Q: What does the starting design look like against its target, the alpha subunit of sulfopyruvate decarboxylase from Euryarchaeota?

Target: MRGSLAIYNALKDSNIDFICSVPCANLKNLLKLIEEDKNIINIPATREEEAFGICAGAYLAGKKTAILMQNSGIGNSINAIASLYKTFQIPTLLIISHRGDLKEQIPAQIPMGRWIEKLLDVCEIPTYKPKTPEEAYKLIKYASSYMYKISYPVALLFDALYWEYDLEK

Starting minibinder: FSLRDFANLDYDSVLDKLEEFYREYKKKGDSEAVARVLGYFLIYLTYGDPDDVDLSRFRNSDDPVLRRIGELAEDVIKNKDKFKLKF

Folding the sequences together gives this model.
Amino acid sequence: MRGSLAIYNALKDSNIDFICSVPCANLKNLLKLIEEDKNIINIPATREEEAFGICAGAYLAGKKTAILMQNSGIGNSINAIASLYKTFQIPTLLIISHRGDLKEQIPAQIPMGRWIEKLLDVCEIPTYKPKTPEEAYKLIKYASSYMYKISYPVALLFDALYWEYDLEK
Amino acid sequence: FSLRDFANLDYDSVLDKLEEFYREYKKKGDSEAVARVLGYFLIYLTYGDPDDVDLSRFRNSDDPVLRRIGELAEDVIKNKDKFKLKF
């Protein structure tokens, strides 16, 4: 669980208190850690665009927010990013499992896996790609401050190799 | 709330209903419901005709969150020429 624990500890140490997520396999351990934390409001969403709407409202209510998703969720959320987050200058932290690239076995996952960095760039979302648990902790702490300086989402992409740290003791 | 609560309502009636739900959920301490209604509230303001919407009720609200919503909507309206530059 070393990979998920580093992300969780960084979110805690960054005072993230409201999380909205669309579950996927790679987020399983991280979601368990968050669910057990009584100081974090955890809202599962059916679709990723819904999570963007919920976190925008949570931000207005004074919460510090993060959204957890698989990379394909950016494709479902482009209009909410534009019409809500860009228009009203709303910060949030995007914790994104990057599927469809390294080690991908499912053909239907590959197009979004290849497109995600270009899509985030089109949306003007600064994006970081931590490779180790230590990098994840440092970059999440940085991004959680930076998103307020730019008043806009900041994303972290975690590829298939990153989640192998969850197999370590 | 559900989207059926807004069926056949005009724009201002939708805003009235959203404020009613917000105040009810806030009173109950329901953080998820507050987040949901405020997110929808902000989205719905982008559909209004700025000449037909009286935002003074929000700016003059006793609630600081509603005052902020009014300020955000007015900033968008005041900057509408930036949003008219389309290709």

A: Binding effects here come from scoring modelled interfaces, so structures and outcomes alike are computed, not measured. The binder's second helix lays A35, L38, L42 and I43 across a largely nonpolar target surface running from F18 past L60 to F88, while binder R36 forms a salt bridge with target E50. The fourth helix adds contacts with target L60, T87 and F88.

Q: The first step swaps L38→F/G39→F/L42→I in the binder. What do the old residues touch?

A: L38 rests on target G57, L60 and A61, G39 grazes G53 and G57, and L42 meets L60 and F88. The predicted loss is large, and no reliable pose emerges. Two new rings probably cannot fit where the helices approach so closely.

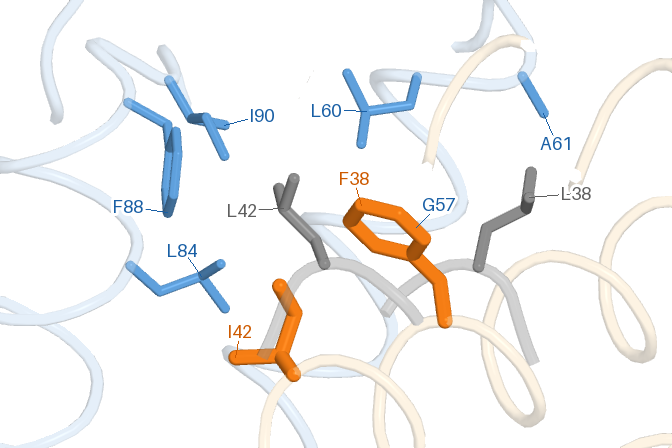
L42→I and L38→F near target G57, L60, A61 and F88, with old side chains gray, new ones orange and target residues blue. These views use one predicted model apiece and draw its polar contacts as dashes; some don't hold up in repeat predictions, and the text doesn't count them.

Q: Still from the start, what about R68→K/L72→A?

A: R68 brushes target Y59 and L60, and L72 lies against F88. Predicted binding is weaker. K68 leans on L60 and A72 still reaches F88, so the contacts offer no clear cause.

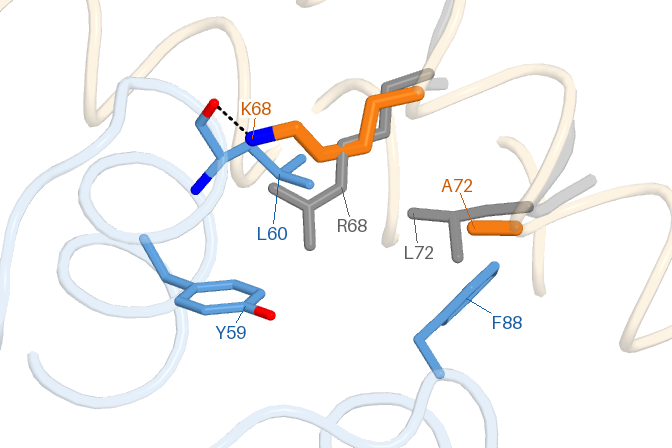
R68→K and L72→A beside target Y59, L60 and F88.

Q: And E32→K/L42→V/I43→V?

A: These positions touch target I43, the L60 and F88 pair, and L84, respectively. The variant is far inferior by the score, with no trustworthy placement. Shorter valines may leave hollows, though the charge reversal could also matter.

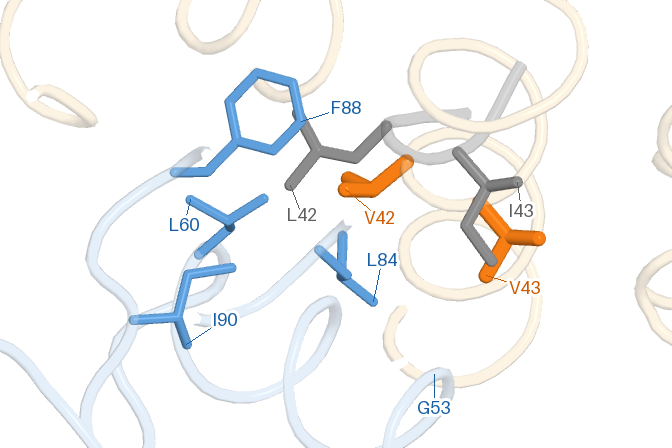
L42→V and I43→V facing target L60, L84 and F88.

Q: How about L38→M/L42→K/V76→I?

A: Both leucines press on target L60, and V76 touches T87 and F88. This design is predicted to bind much worse, and its pose is uncertain. Burying lysine's charge among nonpolar groups is a plausible cause.

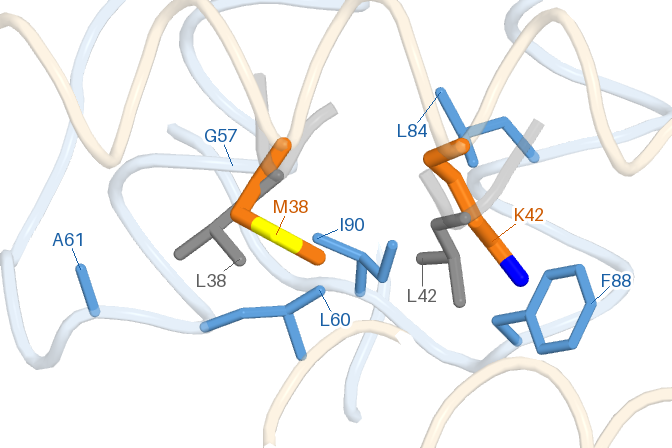
L42→K and L38→M near target G57, L60, A61 and F88.

Q: What happens with A33→K/T46→V/K86→H?

A: Only T46 has a steady contact, with target F88. There is a predicted gain, and all three swaps enter the baseline. V46 touches S83 as well as F88, binder L42 picks up A56, and binder Y47 hydrogen-bonds to N79, although V76 leaves T87. Trading threonine's hydroxyl for a methyl probably suits the aromatic neighbor, but that swap is not tested alone.

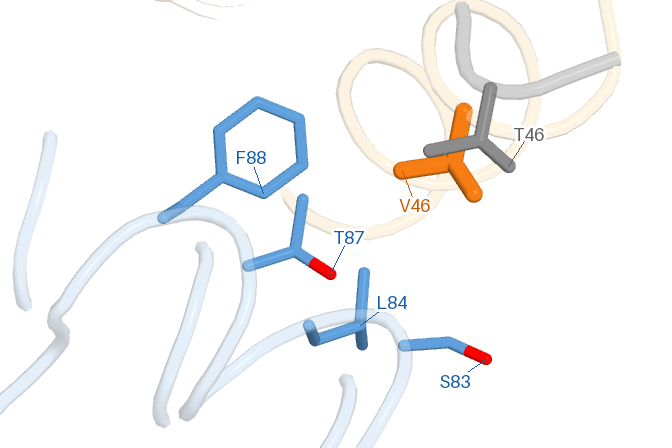
T46→V beside target S83, L84, T87 and F88.

Q: On that baseline, what does V34→I/D75→F do?

A: V34 skims target A61, and D75 has no lasting partner. Predicted binding is stronger, so both swaps stay. I34 still only skims A61 and F75 just reaches T87, too little to explain the result.

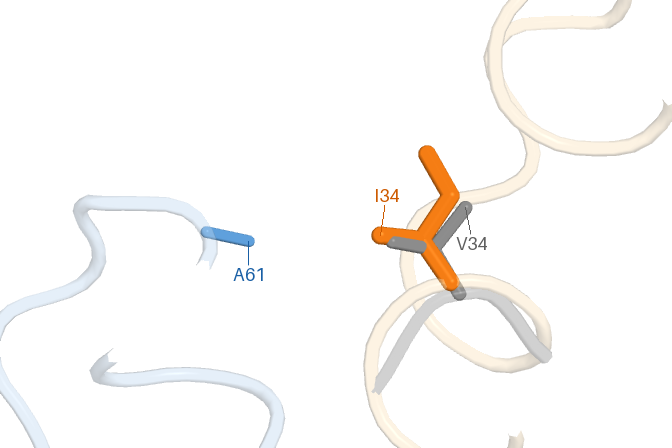
V34→I next to target A61.

Q: What about S31→E/L42→M/R68→Y?

A: S31 lightly touches target F18, I41 and K63, while L42 covers A56, L60 and F88. R68 now lies along Y59 and L60, hydrogen-bonding to Y59. The result is a large predicted loss. Yet E31 contacts I41 and forms a salt bridge with K63, and M42 adds I90. Y68 keeps only L60, so losing Y59, or leucine's shape at 42, may outweigh the additions.

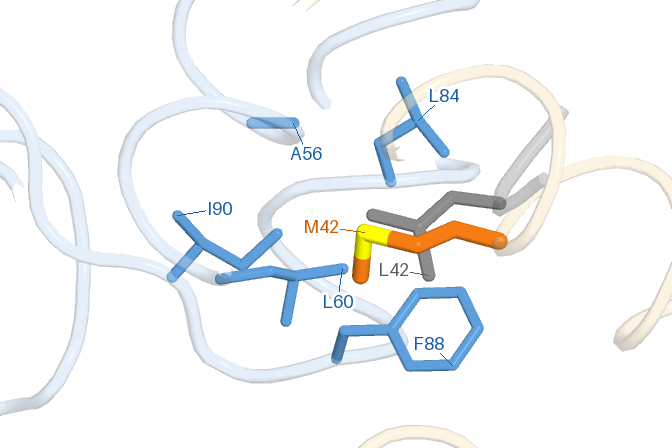
L42→M among target A56, L60, F88 and I90.

Q: And D49→K/R57→K?

A: Neither old residue touches the target steadily. Predicted binding is essentially unchanged, and the baseline stands. The lysines find no partners either, which may be why.

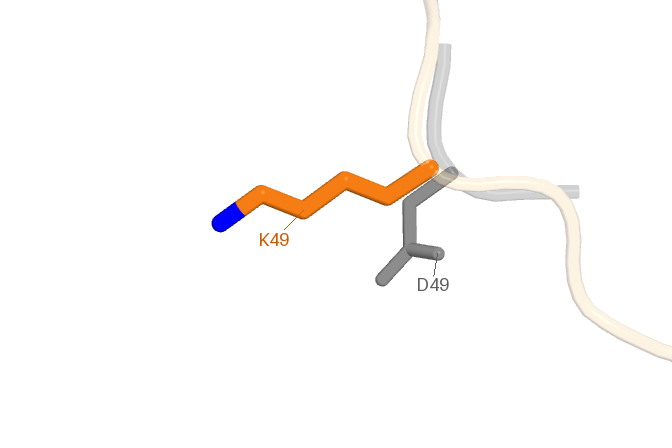
D49→K, with no target residue near enough to draw.

Q: How does V46→W/R68→L fare?

A: V46 sits against target S83 and F88, and R68 holds Y59 and L60. The variant is predicted to bind far worse. W46 trades S83 for T87, and L68 loses Y59 and scarcely reaches L60. Tryptophan may be too bulky, and leucine's side chain cannot hydrogen-bond.

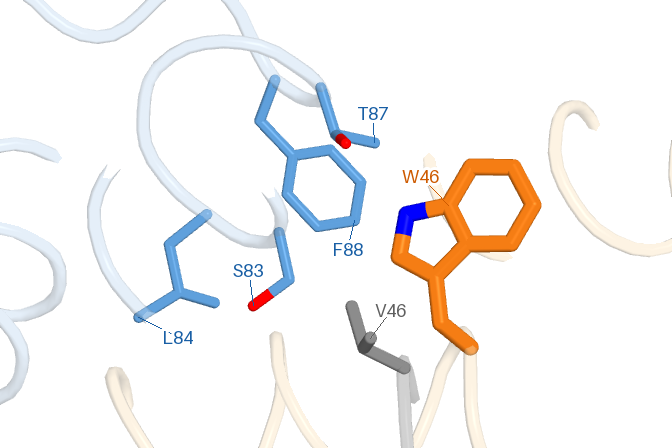
V46→W near target S83, T87 and F88.

Q: What comes of D12→N/S31→M/D49→K?

A: Only S31 reaches the target, grazing F18, I41 and K63. This design is superior by the score and becomes the baseline. M31 settles against all three plus A61, while N12 and K49 make no steady contact. Methionine's flexible, nonpolar chain probably fills space that serine leaves open, though the other swaps may contribute.

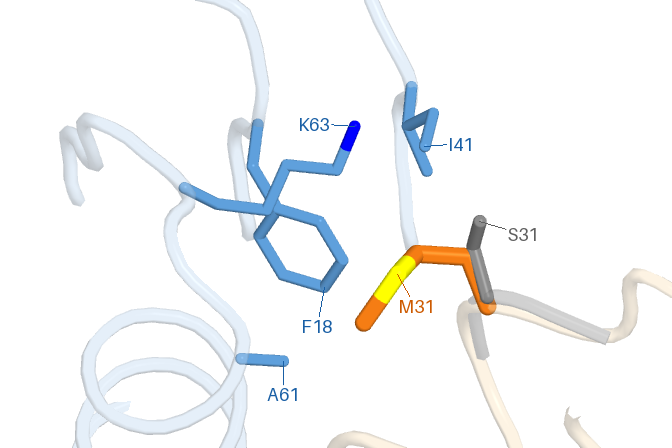
S31→M among target F18, I41, A61 and K63.

Q: From there, what about R68→K/L72→A/K78→D?

A: In this baseline R68 only brushes target Y59 and L60, L72 rests on L60, and K78 has no steady partner. Predicted binding is weaker. K68 lies against L60 and hydrogen-bonds to its backbone, A72 shifts to F88, and binder F75 gains F88 as L45 loses it. These exchanges point to no single cause.

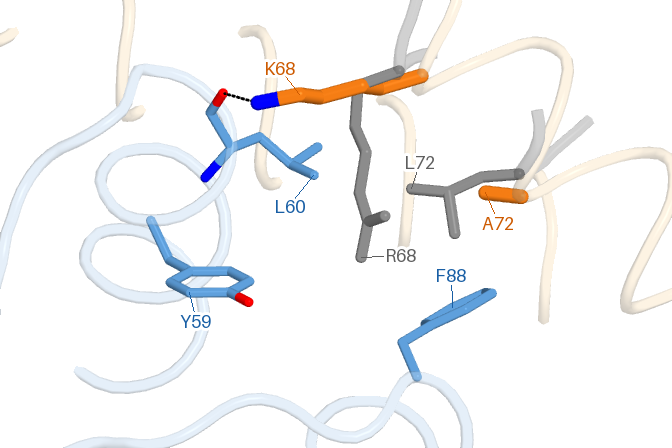
L72→A and R68→K near target Y59, L60 and F88.

Q: And Y47→N/R57→K/R68→K?

A: Y47 leans on target S83 and hydrogen-bonds to it, R57 has no partner, and R68 skims Y59 and L60. The variant is inferior by the score. N47 loses S83, probably being too short. K68 hydrogen-bonds to Y59, and binder V65 gains L60, but L45 and L72 slip off F88 and L60, respectively.

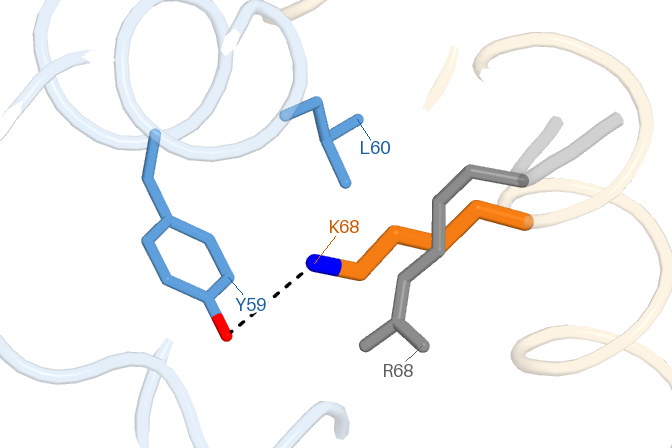
R68→K beside target Y59 and L60.

Q: What does D52→N/F83→L do?

A: D52 has no steady contact, while binder F83 rests on target T87. Predicted binding is much weaker. Neither new residue holds the target, and binder L45 and L72 again lose their partners. The phenyl ring may brace this edge of the interface in a way leucine cannot.

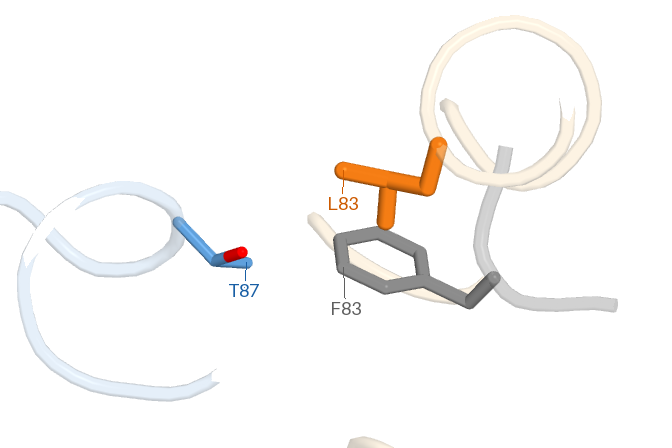
F83→L near target T87, with the old binder overlaid on the new pose.

Q: How about K27→A/L72→A?

A: K27 has no lasting target contact, and L72 touches L60. The prediction is about level, so the baseline remains. A72 moves to F88, and binder Y47 and R68 gain hydrogen bonds to N79 and the L60 backbone, while M31 loses A61 and F83 loses T87. Alanine seems tolerable here, which casts suspicion on R68→K in the earlier steps combining it with L72→A.

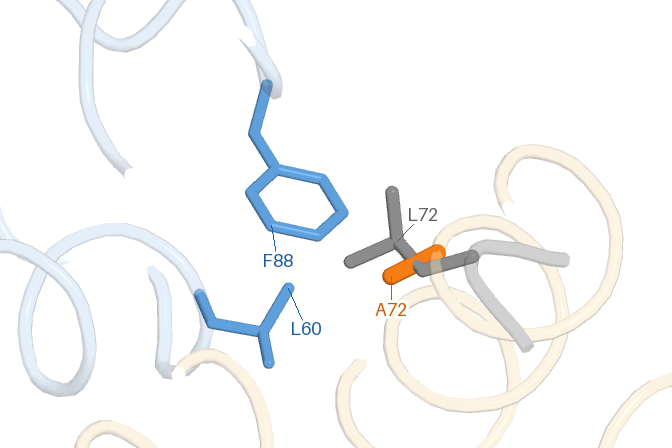
L72→A near target L60 and F88.

Q: And with a third swap, K27→A/I43→E/L72→A?

A: Binder I43 lies against target L84, with K27 and L72 as before. This brings a predicted loss against the baseline. E43 still touches L84, A72 meets F88, binder R68 hydrogen-bonds to the Y59 backbone, and M31 loses A61. Since the other two swaps are neutral together, I43→E appears responsible, probably by putting charge against a nonpolar leucine.

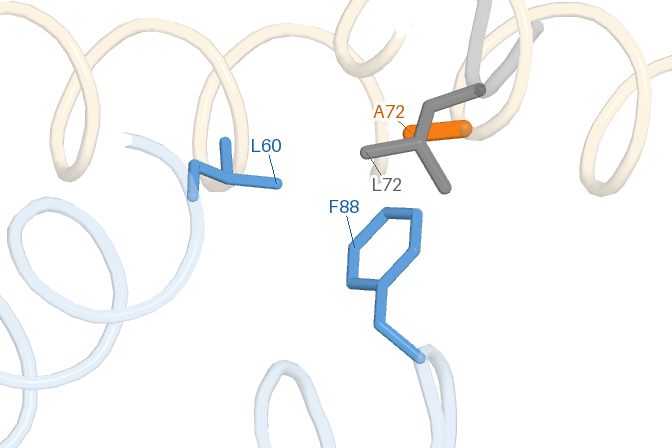
L72→A beside target L60 and F88.

Q: Which design is best overall?

A: The one carrying D12→N/S31→M/A33→K/V34→I/T46→V/D49→K/D75→F/K86→H. It is predicted to bind far better than the start, with a confidently modelled interface.

Final design: FSLRDFANLDYNSVLDKLEEFYREYKKKGDMEKIARVLGYFLIYLVYGKPDDVDLSRFRNSDDPVLRRIGELAEFVIKNKDKFKLHF

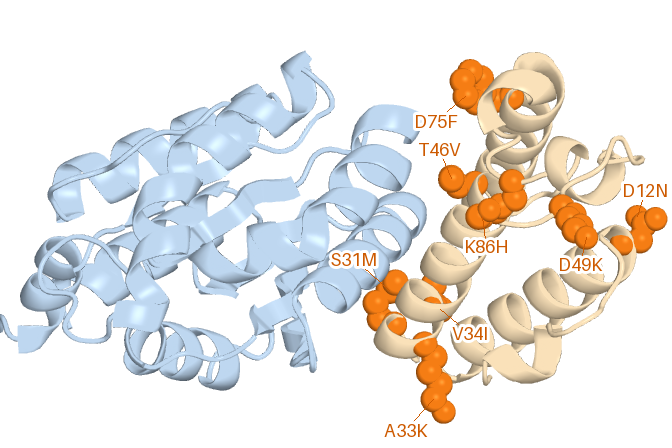
The final complex, with the target pale blue, the binder pale orange and side chains differing from the start as orange spheres.

Q: So what does this target want from a binder?

A: The predictions favor a closely fitted nonpolar helix face. That means small binder residues at 35 and 39, leucines at 38 and 42 around target L60, isoleucine at 43 against L84, and valine at 46 beside F88. At the edges they favor methionine at 31 near target F18 and I41, tyrosine at 47 on S83, phenylalanine at 83 on T87, and probably arginine at 68. Binder R36 keeps its salt bridge with E50, though it is never varied.

They disfavor charge at 43, bulky rings at 38, 39 or 46, and every replacement tried at 42. Most of this evidence comes from combined swaps, so individual preferences remain inferences.